# Interface mutations in an antibody Fv designed against a winged helix-turn-helix protein

The target came from a winged helix-turn-helix domain-containing protein of *Faecalibacillus faecis*: MNDRLNDRLNDRLNDRLNDRLNDRLNSSMKGILEQLYIDPGYSVTELSKLLGISRTTVSNSIKKLKNQGIIERVGNNKKGYWKIKR

The starting Fv was: VH: QVQLQQSGPGLVKPSQTLSLTCGISGDSISASGIAWNWLRQSPSRGLEWLGRTRYLGGVENDYAVSMKSRITINPDTSRNQFSLQLNSVTPEDTAVYYCARMTTSSYTAGDDNGHVWGRGTLVTVSS VL: QSVLTQPPSASGTPGQRVTISCSGSSSNLGYNIVNWYQQVPGKPPKLLIYYNNSRPSGVSDRFSGSKSGTSASLAISGLQSEDEADYYCEAFDFSIMSFVFGGGTKLTVL

In silico complex, binder last:
Amino acid sequence: MNDRLNDRLNDRLNDRLNDRLNDRLNSSMKGILEQLYIDPGYSVTELSKLLGISRTTVSNSIKKLKNQGIIERVGNNKKGYWKIKR
Amino acid sequence: QVQLQQSGPGLVKPSQTLSLTCGISGDSISASGIAWNWLRQSPSRGLEWLGRTRYLGGVENDYAVSMKSRITINPDTSRNQFSLQLNSVTPEDTAVYYCARMTTSSYTAGDDNGHVWGRGTLVTVSS
Amino acid sequence: QSVLTQPPSASGTPGQRVTISCSGSSSNLGYNIVNWYQQVPGKPPKLLIYYNNSRPSGVSDRFSGSKSGTSASLAISGLQSEDEADYYCEAFDFSIMSFVFGGGTKLTVL
């Protein structure tokens, strides 16, 4: 891809990933963000299956993303979704 | 039962703007997290995802990178519908255009796993 | 040319098992779930398989899906004449930030 196409591809998701994913985010946290971009309603169980990582790893990664202000919960823990903050 | 009703002209001249509308019954355009999509299908290009609109604390629009310079998708809560505007069309934009509700997570799925497609609208771009 | 590669056609006789392949790359099938759609001529696509191998309600258990690495497969057992349709695989591709489809496979029931 040329540089202009890559810039357009990155306007929404990659700005969040590059600006908020910096060197402090591990691969599990990055994978979770990518899946939540696709569908913000994925559960811990669904994310665990999608990413091939344990439910505990998913839960811990979500806590880290939340504590860093990268995502926020909308609705309750059982019936809601994860919004990626801009 | 969610149903989608498409409307718009079937013939558009080159360089003009293609405009289509998708009406929603049985669900709300502003339902949190639900993705409302536009796609198209032609013999030469097959199925293509064009973009979507969602409410995630506000309107969030996502467009295919190939369409980003020409496309706009707008929700209209007062009429419970969403629109497609595709600028500067050429004959290569001739296709059947579909609107669709597309989700697969347990939060956003329904009895039909959240997938409902409109009937399609053939749009021909020709002089 | 489609990002996901499917055979353009497949065929079988009633009662047989037929598989349809879908080949992608690390940026799509290697990372993400595959969905499958069935399209009968003159109708819009219908979701057949989601989340790699799950069936929506109302879809026969004769349809099954699998995904391994950058490849996916749709299997149809006990082939019936009403299975004659076009079949598409679909996945999200992070390199272009778009949902991408296979070119489609026309299934003929002989």

The site comprised helical residues (R4, R8, R12, E34, Q35, Y37, I38, E46, K49, L50), the D39–Y42 loop, and strands bearing V74, K79, Y81 and K83. The light chain mainly faced the helices, while heavy CDR-H2 and CDR-H3 covered the loop and strands.

Numbering is sequential along each chain. Binder residues are marked heavy or light, and all others belong to the target. All structures and binding effects were computed, not measured. Each design was compared with its template, the best design up to that point.

## Design 1: heavy R52->K

Heavy R52 in CDR-H2 hydrogen-bonded to the backbone of Y37 and I38. The lysine variant was predicted to bind better and became the template. Lysine held no stable contact, but the Fv shifted, bringing heavy R54 against P40 and heavy L56 against V74, and adding a hydrogen bond from the heavy S32 backbone to Y81. Releasing the arginine's hold may have allowed a better fit nearby.

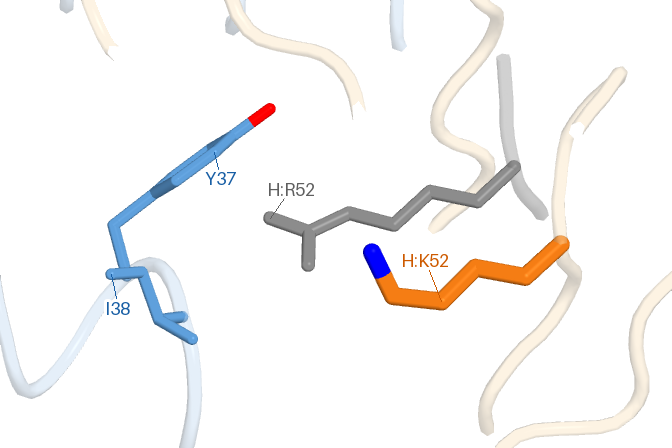
Heavy R52->K near Y37 and I38, with the old side chain gray, the new one orange and target residues blue. In every panel, a dashed line is a polar contact in that particular model; the text counts only contacts that most of the models share.

## Design 2: light I33->F

Light I33 in CDR-L1 only grazed Y42 and L50. Predicted affinity was reduced after the mutation, which was dropped. The ring lay against Y42, K49 and L50, but heavy S105 lost a hydrogen bond to D39 and its contact with Y42. The accompanying shift may have cost more than the added packing supplied.

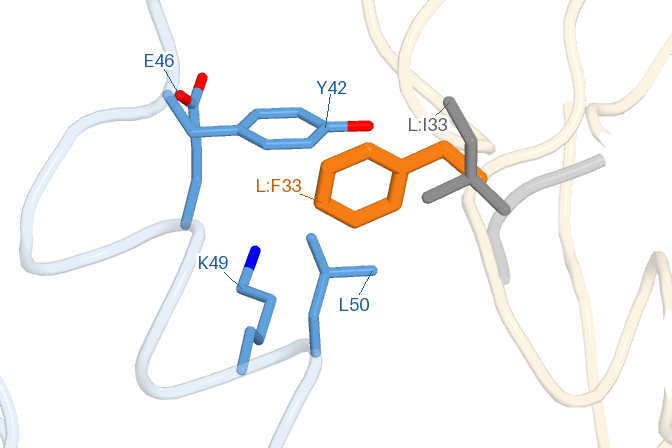
Light I33->F beside Y42, E46, K49 and L50.

## Design 3: heavy L56->Y

Heavy L56 in CDR-H2 nestled among P40, V74, Y81 and K83, its backbone hydrogen-bonded to K83. Modelled engagement waned sharply with tyrosine, and the template stood. Tyrosine bonded to the backbone of W82 and I84 but gave up V74 and the K83 hydrogen bond, suggesting that a long, flat ring fitted this patch less well than branched leucine.

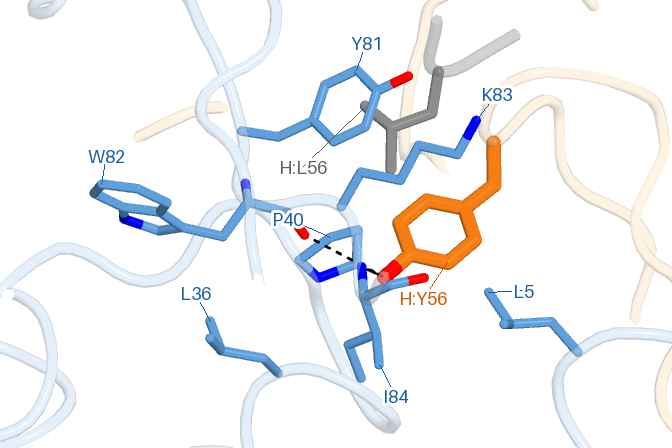
Heavy L56->Y with surrounding residues including P40, Y81, W82, K83 and I84.

## Design 4: light Y31->D and light I33->F

In CDR-L1, light Y31 leaned on and hydrogen-bonded to E34, while light I33 skimmed Y42 and L50. Predicted affinity rose far above the template's, and both mutations were kept. Aspartate formed a salt bridge with R8 and a backbone hydrogen bond to Q35, and phenylalanine covered Y42, E46, K49 and L50. In the shifted pose, heavy D62 also paired with R12. Because phenylalanine alone had been unfavorable, the gain appeared to depend on the aspartate, acting by itself or together with the ring.

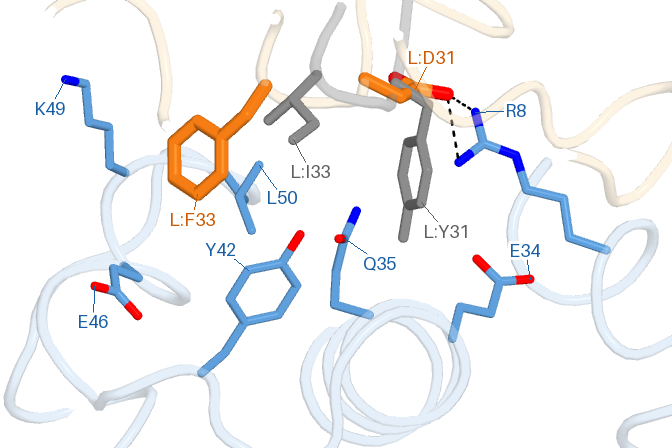
Light Y31->D and light I33->F with R8, E34, Q35, Y42, E46, K49 and L50.

## Design 5: heavy L56->S

Heavy L56 still spanned P40, V74, Y81 and K83. The serine variant was predicted to bind far worse and was set aside. Serine reached only Y81, to which it hydrogen-bonded. A small polar group probably could not replace leucine's broad nonpolar surface.

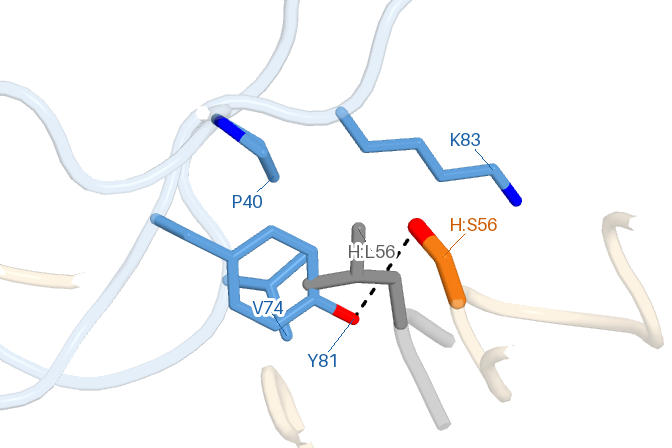
Heavy L56->S among P40, V74, Y81 and K83.

## Design 6: heavy L56->R and heavy S106->Y

Heavy L56 occupied the same patch, and heavy S106 in CDR-H3 brushed K79. Computed affinity was greatly reduced, and neither mutation was retained. No reliable binding geometry emerged. Burying a positive charge near K83 was a plausible cause, but the two effects could not be separated.

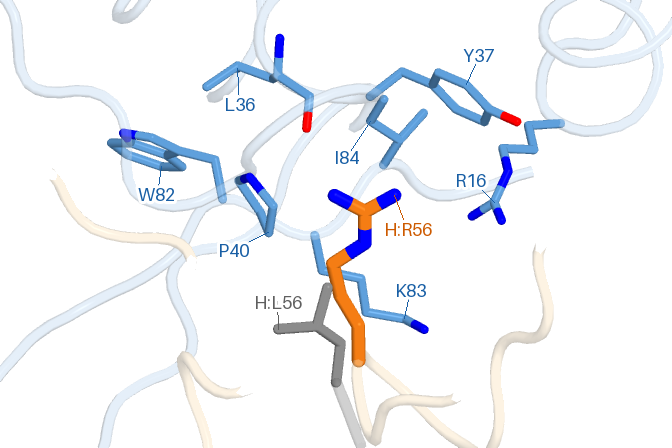
Heavy L56->R overlaid on the template's pose, near Y37, P40, W82, K83 and I84.

## Design 7: light D31->N

Light D31 paired with R8 and bonded through its backbone to Q35. Predicted engagement weakened greatly, so aspartate stayed. Asparagine made only glancing contact with Q35 and L50, and heavy L56 slipped away from V74 and K83. Since the two side chains are similar in size, the loss pointed to the negative charge as the useful feature.

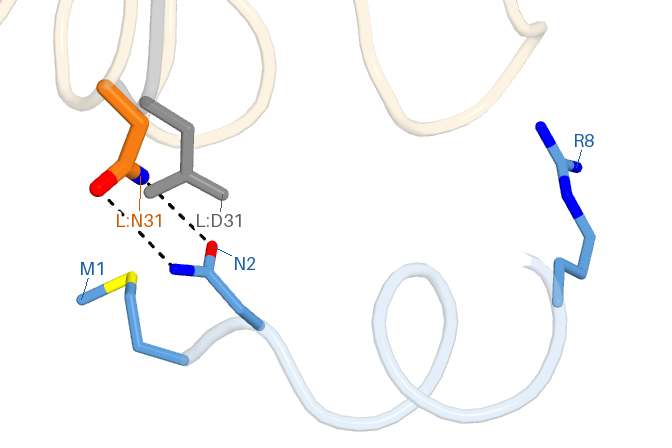
Light D31->N near M1, N2 and R8.

## Design 8: heavy T108->F

Heavy T108 in CDR-H3 lay just within reach of E46 and K79. The variant's predicted affinity sank far below the template's, and it was discarded. The ring met P40, G41 and Y81, but heavy L56 lost its packing with V74 and K83, and heavy D62 its salt bridge with R12. The extra bulk probably displaced these established contacts.

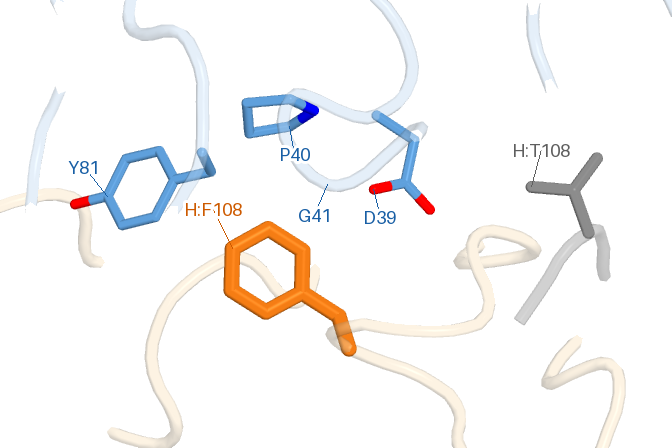
Heavy T108->F near D39, P40, G41 and Y81, with the template overlaid on the new pose.

## Design 9: heavy G33->V

Heavy G33 in CDR-H1 made marginal contact with Y81. The valine variant was expected to bind much worse, so glycine remained. Valine rested against P40 and Y81, while heavy L56 and heavy D62 lost the same contacts as in design 8. This again suggested little spare room beside P40.

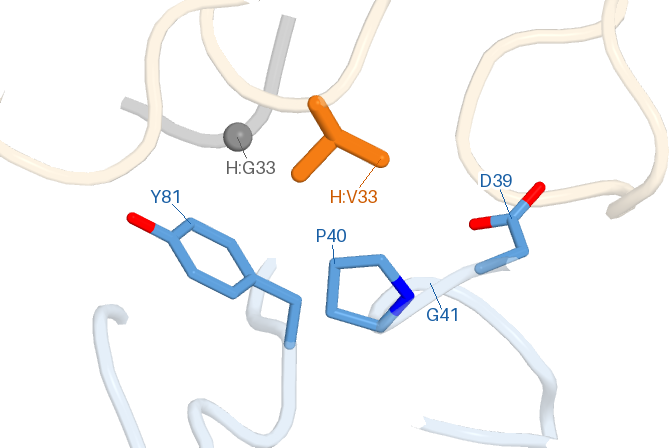
Heavy G33->V beside D39, P40, G41 and Y81.

## Design 10: light F94->D

Light F94 in CDR-L3 lay across R8, E34 and I38. Predicted affinity fell steeply with aspartate, which was not kept. The complex was too uncertain for contacts to be assigned. Losing the ring's cover of I38 and placing an acid near E34 could both have contributed.

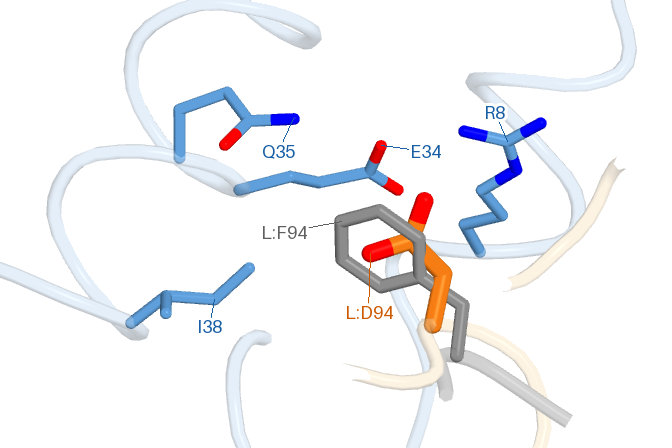
Light F94->D overlaid on the template's pose, with R8, E34, Q35 and I38.

## Design 11: light F94->V

The same ring, spanning R8, E34 and I38, was exchanged for valine. Modelled engagement waned severely, leaving the template unchanged. Again the Fv could not be placed reliably. Hydrophobicity alone seemed insufficient, perhaps because valine lacks the ring's reach and flat face.

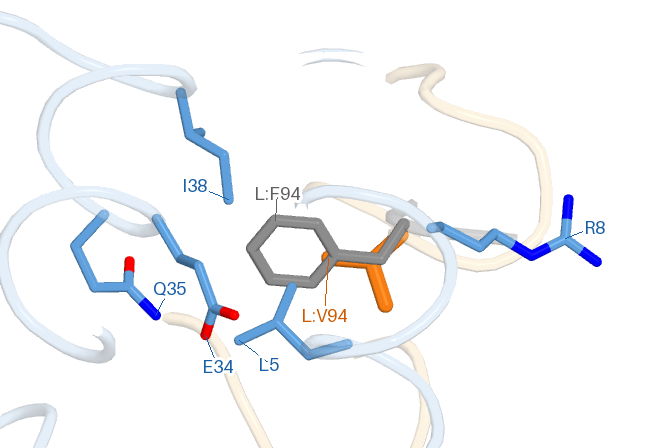
Light F94->V near L5, R8, E34, Q35 and I38.

## Design 12: light Y51->H

Light Y51 in CDR-L2 hydrogen-bonded to D39 and lay against Y42 and E46. The variant's predicted affinity rose above the template's, and histidine was carried forward. It exchanged those contacts for a hydrogen bond to E46. The compact polar ring may have suited this acidic surface while leaving the rest of the interface undisturbed.

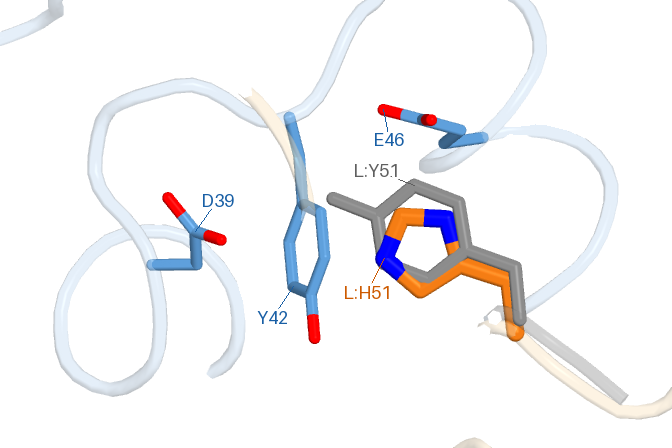
Light Y51->H beside D39, Y42 and E46.

## Design 13: light F94->Y

Tyrosine added a hydroxyl to the ring contacting R8, E34 and I38. This variant was predicted to bind far worse and was dropped. It kept E34 and I38 and hydrogen-bonded to Q35, but left R8. As the pose moved, heavy S105 lost its backbone bond to D39 and heavy A109 parted from K79. Accommodating the hydroxyl apparently unsettled CDR-H3.

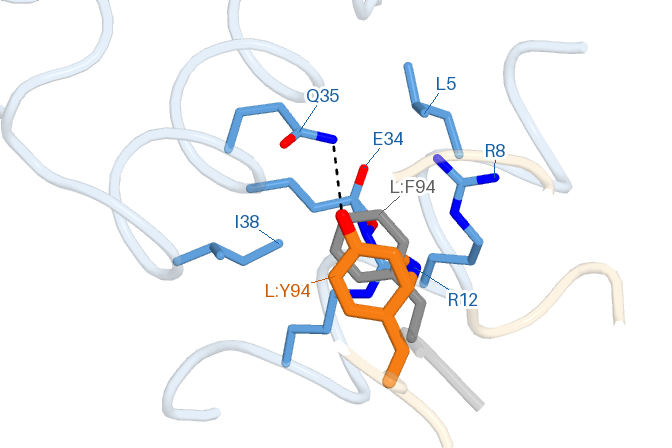
Light F94->Y with neighbors including R8, E34, Q35 and I38.

## Design 14: heavy E60->D and light H51->R

Heavy E60 in CDR-H2 formed a salt bridge with K83, and light H51 bonded to E46. Computed affinity was much reduced, and both mutations were discarded. The shorter acid found no lasting partner, while arginine lay against L50 instead of pairing with E46. Hydrogen bonds from heavy L56 to K83 and heavy S105 to D39 also disappeared. Either change in reach could have been responsible.

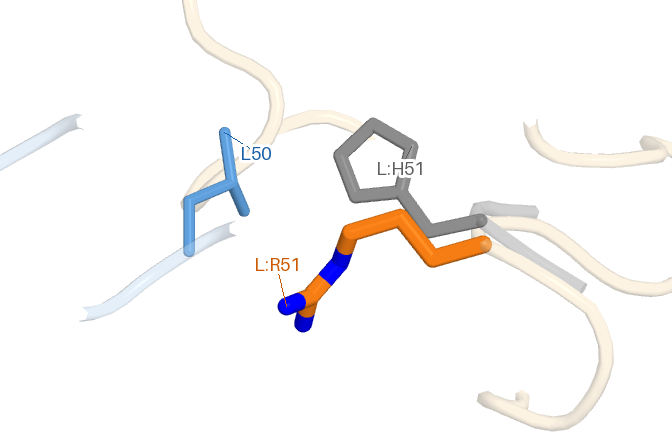
Light H51->R near L50, with the template overlaid on the new pose.

## Design 15: heavy G57->M

Heavy G57 in CDR-H2 scarcely met V74 and K83. Predicted engagement declined sharply, so glycine was retained. Methionine contacted V74, and CDR-H3 gained contacts with S43 and E46, but the heavy S105 backbone bond to D39 and the heavy A109 contact with K79 were lost. This exchange did not clearly explain so large a drop; the loop may have needed glycine's backbone freedom.

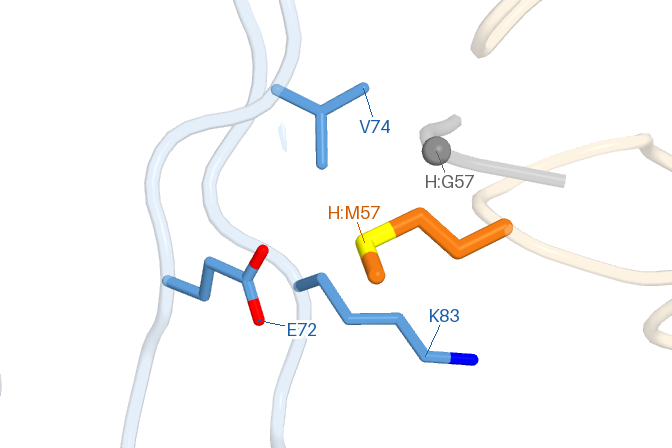
Heavy G57->M beside E72, V74 and K83.

## Design 16: light N32->I

Light N32 in CDR-L1 hydrogen-bonded to Q35. Expected affinity sank far below the template's, and asparagine stayed. Isoleucine contacted I38 instead. CDR-H3 gained some hydrogen bonds, but those from heavy S105 to D39 and heavy D62 to Y37 were lost. Nonpolar contact probably did not compensate for leaving Q35 without its amide partner.

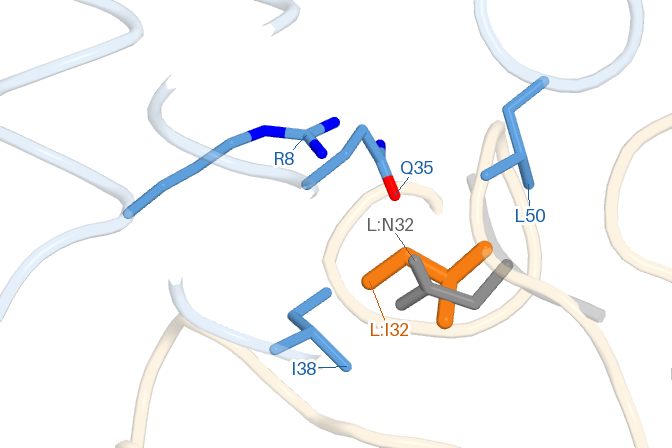
Light N32->I near R8, Q35, I38 and L50.

## Design 17: light F92->L

Light F92 in CDR-L3 rested on I38. The leucine variant was predicted to bind far worse and was not adopted. No dependable structure was available to explain this, although a smaller side chain might have loosened the aromatic enclosure of I38.

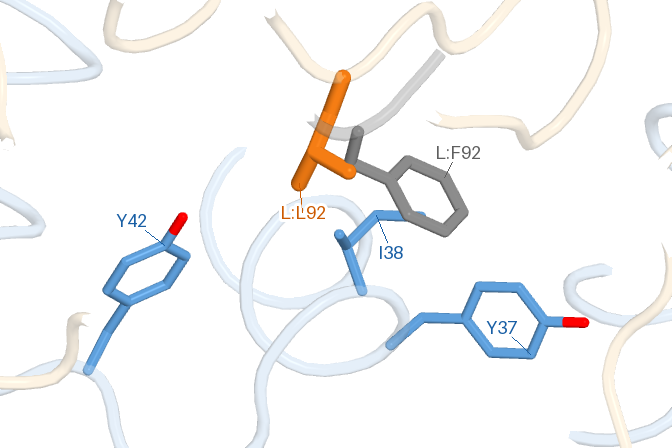
Light F92->L beside Y37, I38 and Y42.

## Final design and interface preferences

Design 12 was the best overall, with a confidently modelled interface and far better predicted binding than the start. It carried heavy R52->K, light Y31->D, light I33->F and light Y51->H.

Its sequence was: VH: QVQLQQSGPGLVKPSQTLSLTCGISGDSISASGIAWNWLRQSPSRGLEWLGKTRYLGGVENDYAVSMKSRITINPDTSRNQFSLQLNSVTPEDTAVYYCARMTTSSYTAGDDNGHVWGRGTLVTVSS VL: QSVLTQPPSASGTPGQRVTISCSGSSSNLGDNFVNWYQQVPGKPPKLLIYHNNSRPSGVSDRFSGSKSGTSASLAISGLQSEDEADYYCEAFDFSIMSFVFGGGTKLTVL

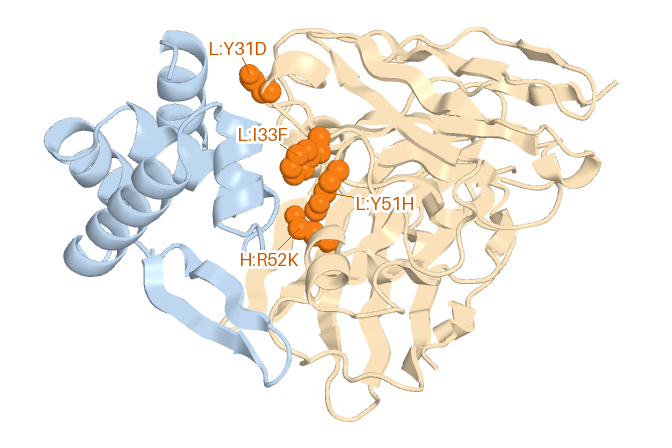
The final complex, with the target pale blue, the binder pale orange and mutated side chains as orange spheres.

On the light chain, the predictions favored phenylalanines around I38: light F92 and light F94 tolerated none of the replacements tried, and light F99, though untested, completed the group. They also favored an acid at light 31 facing the N-terminal arginines (R8 initially, R4 in the final model), an amide at light 32 for Q35, and histidine at light 51 for E46. Light F33 covered Y42 and the adjoining helix but was favored only in combination with light D31.

On the heavy chain, they favored lysine over arginine at heavy 52 and leucine at heavy 56, between P40, V74, Y81 and K83. Polar links from heavy S105 to D39, heavy E60 to K83 and heavy D62 to Y37 supported the modelled interface, although none was tested alone. The predictions argued against adding bulk at heavy G33, heavy G57 or heavy T108, where new local contacts came at the expense of established ones.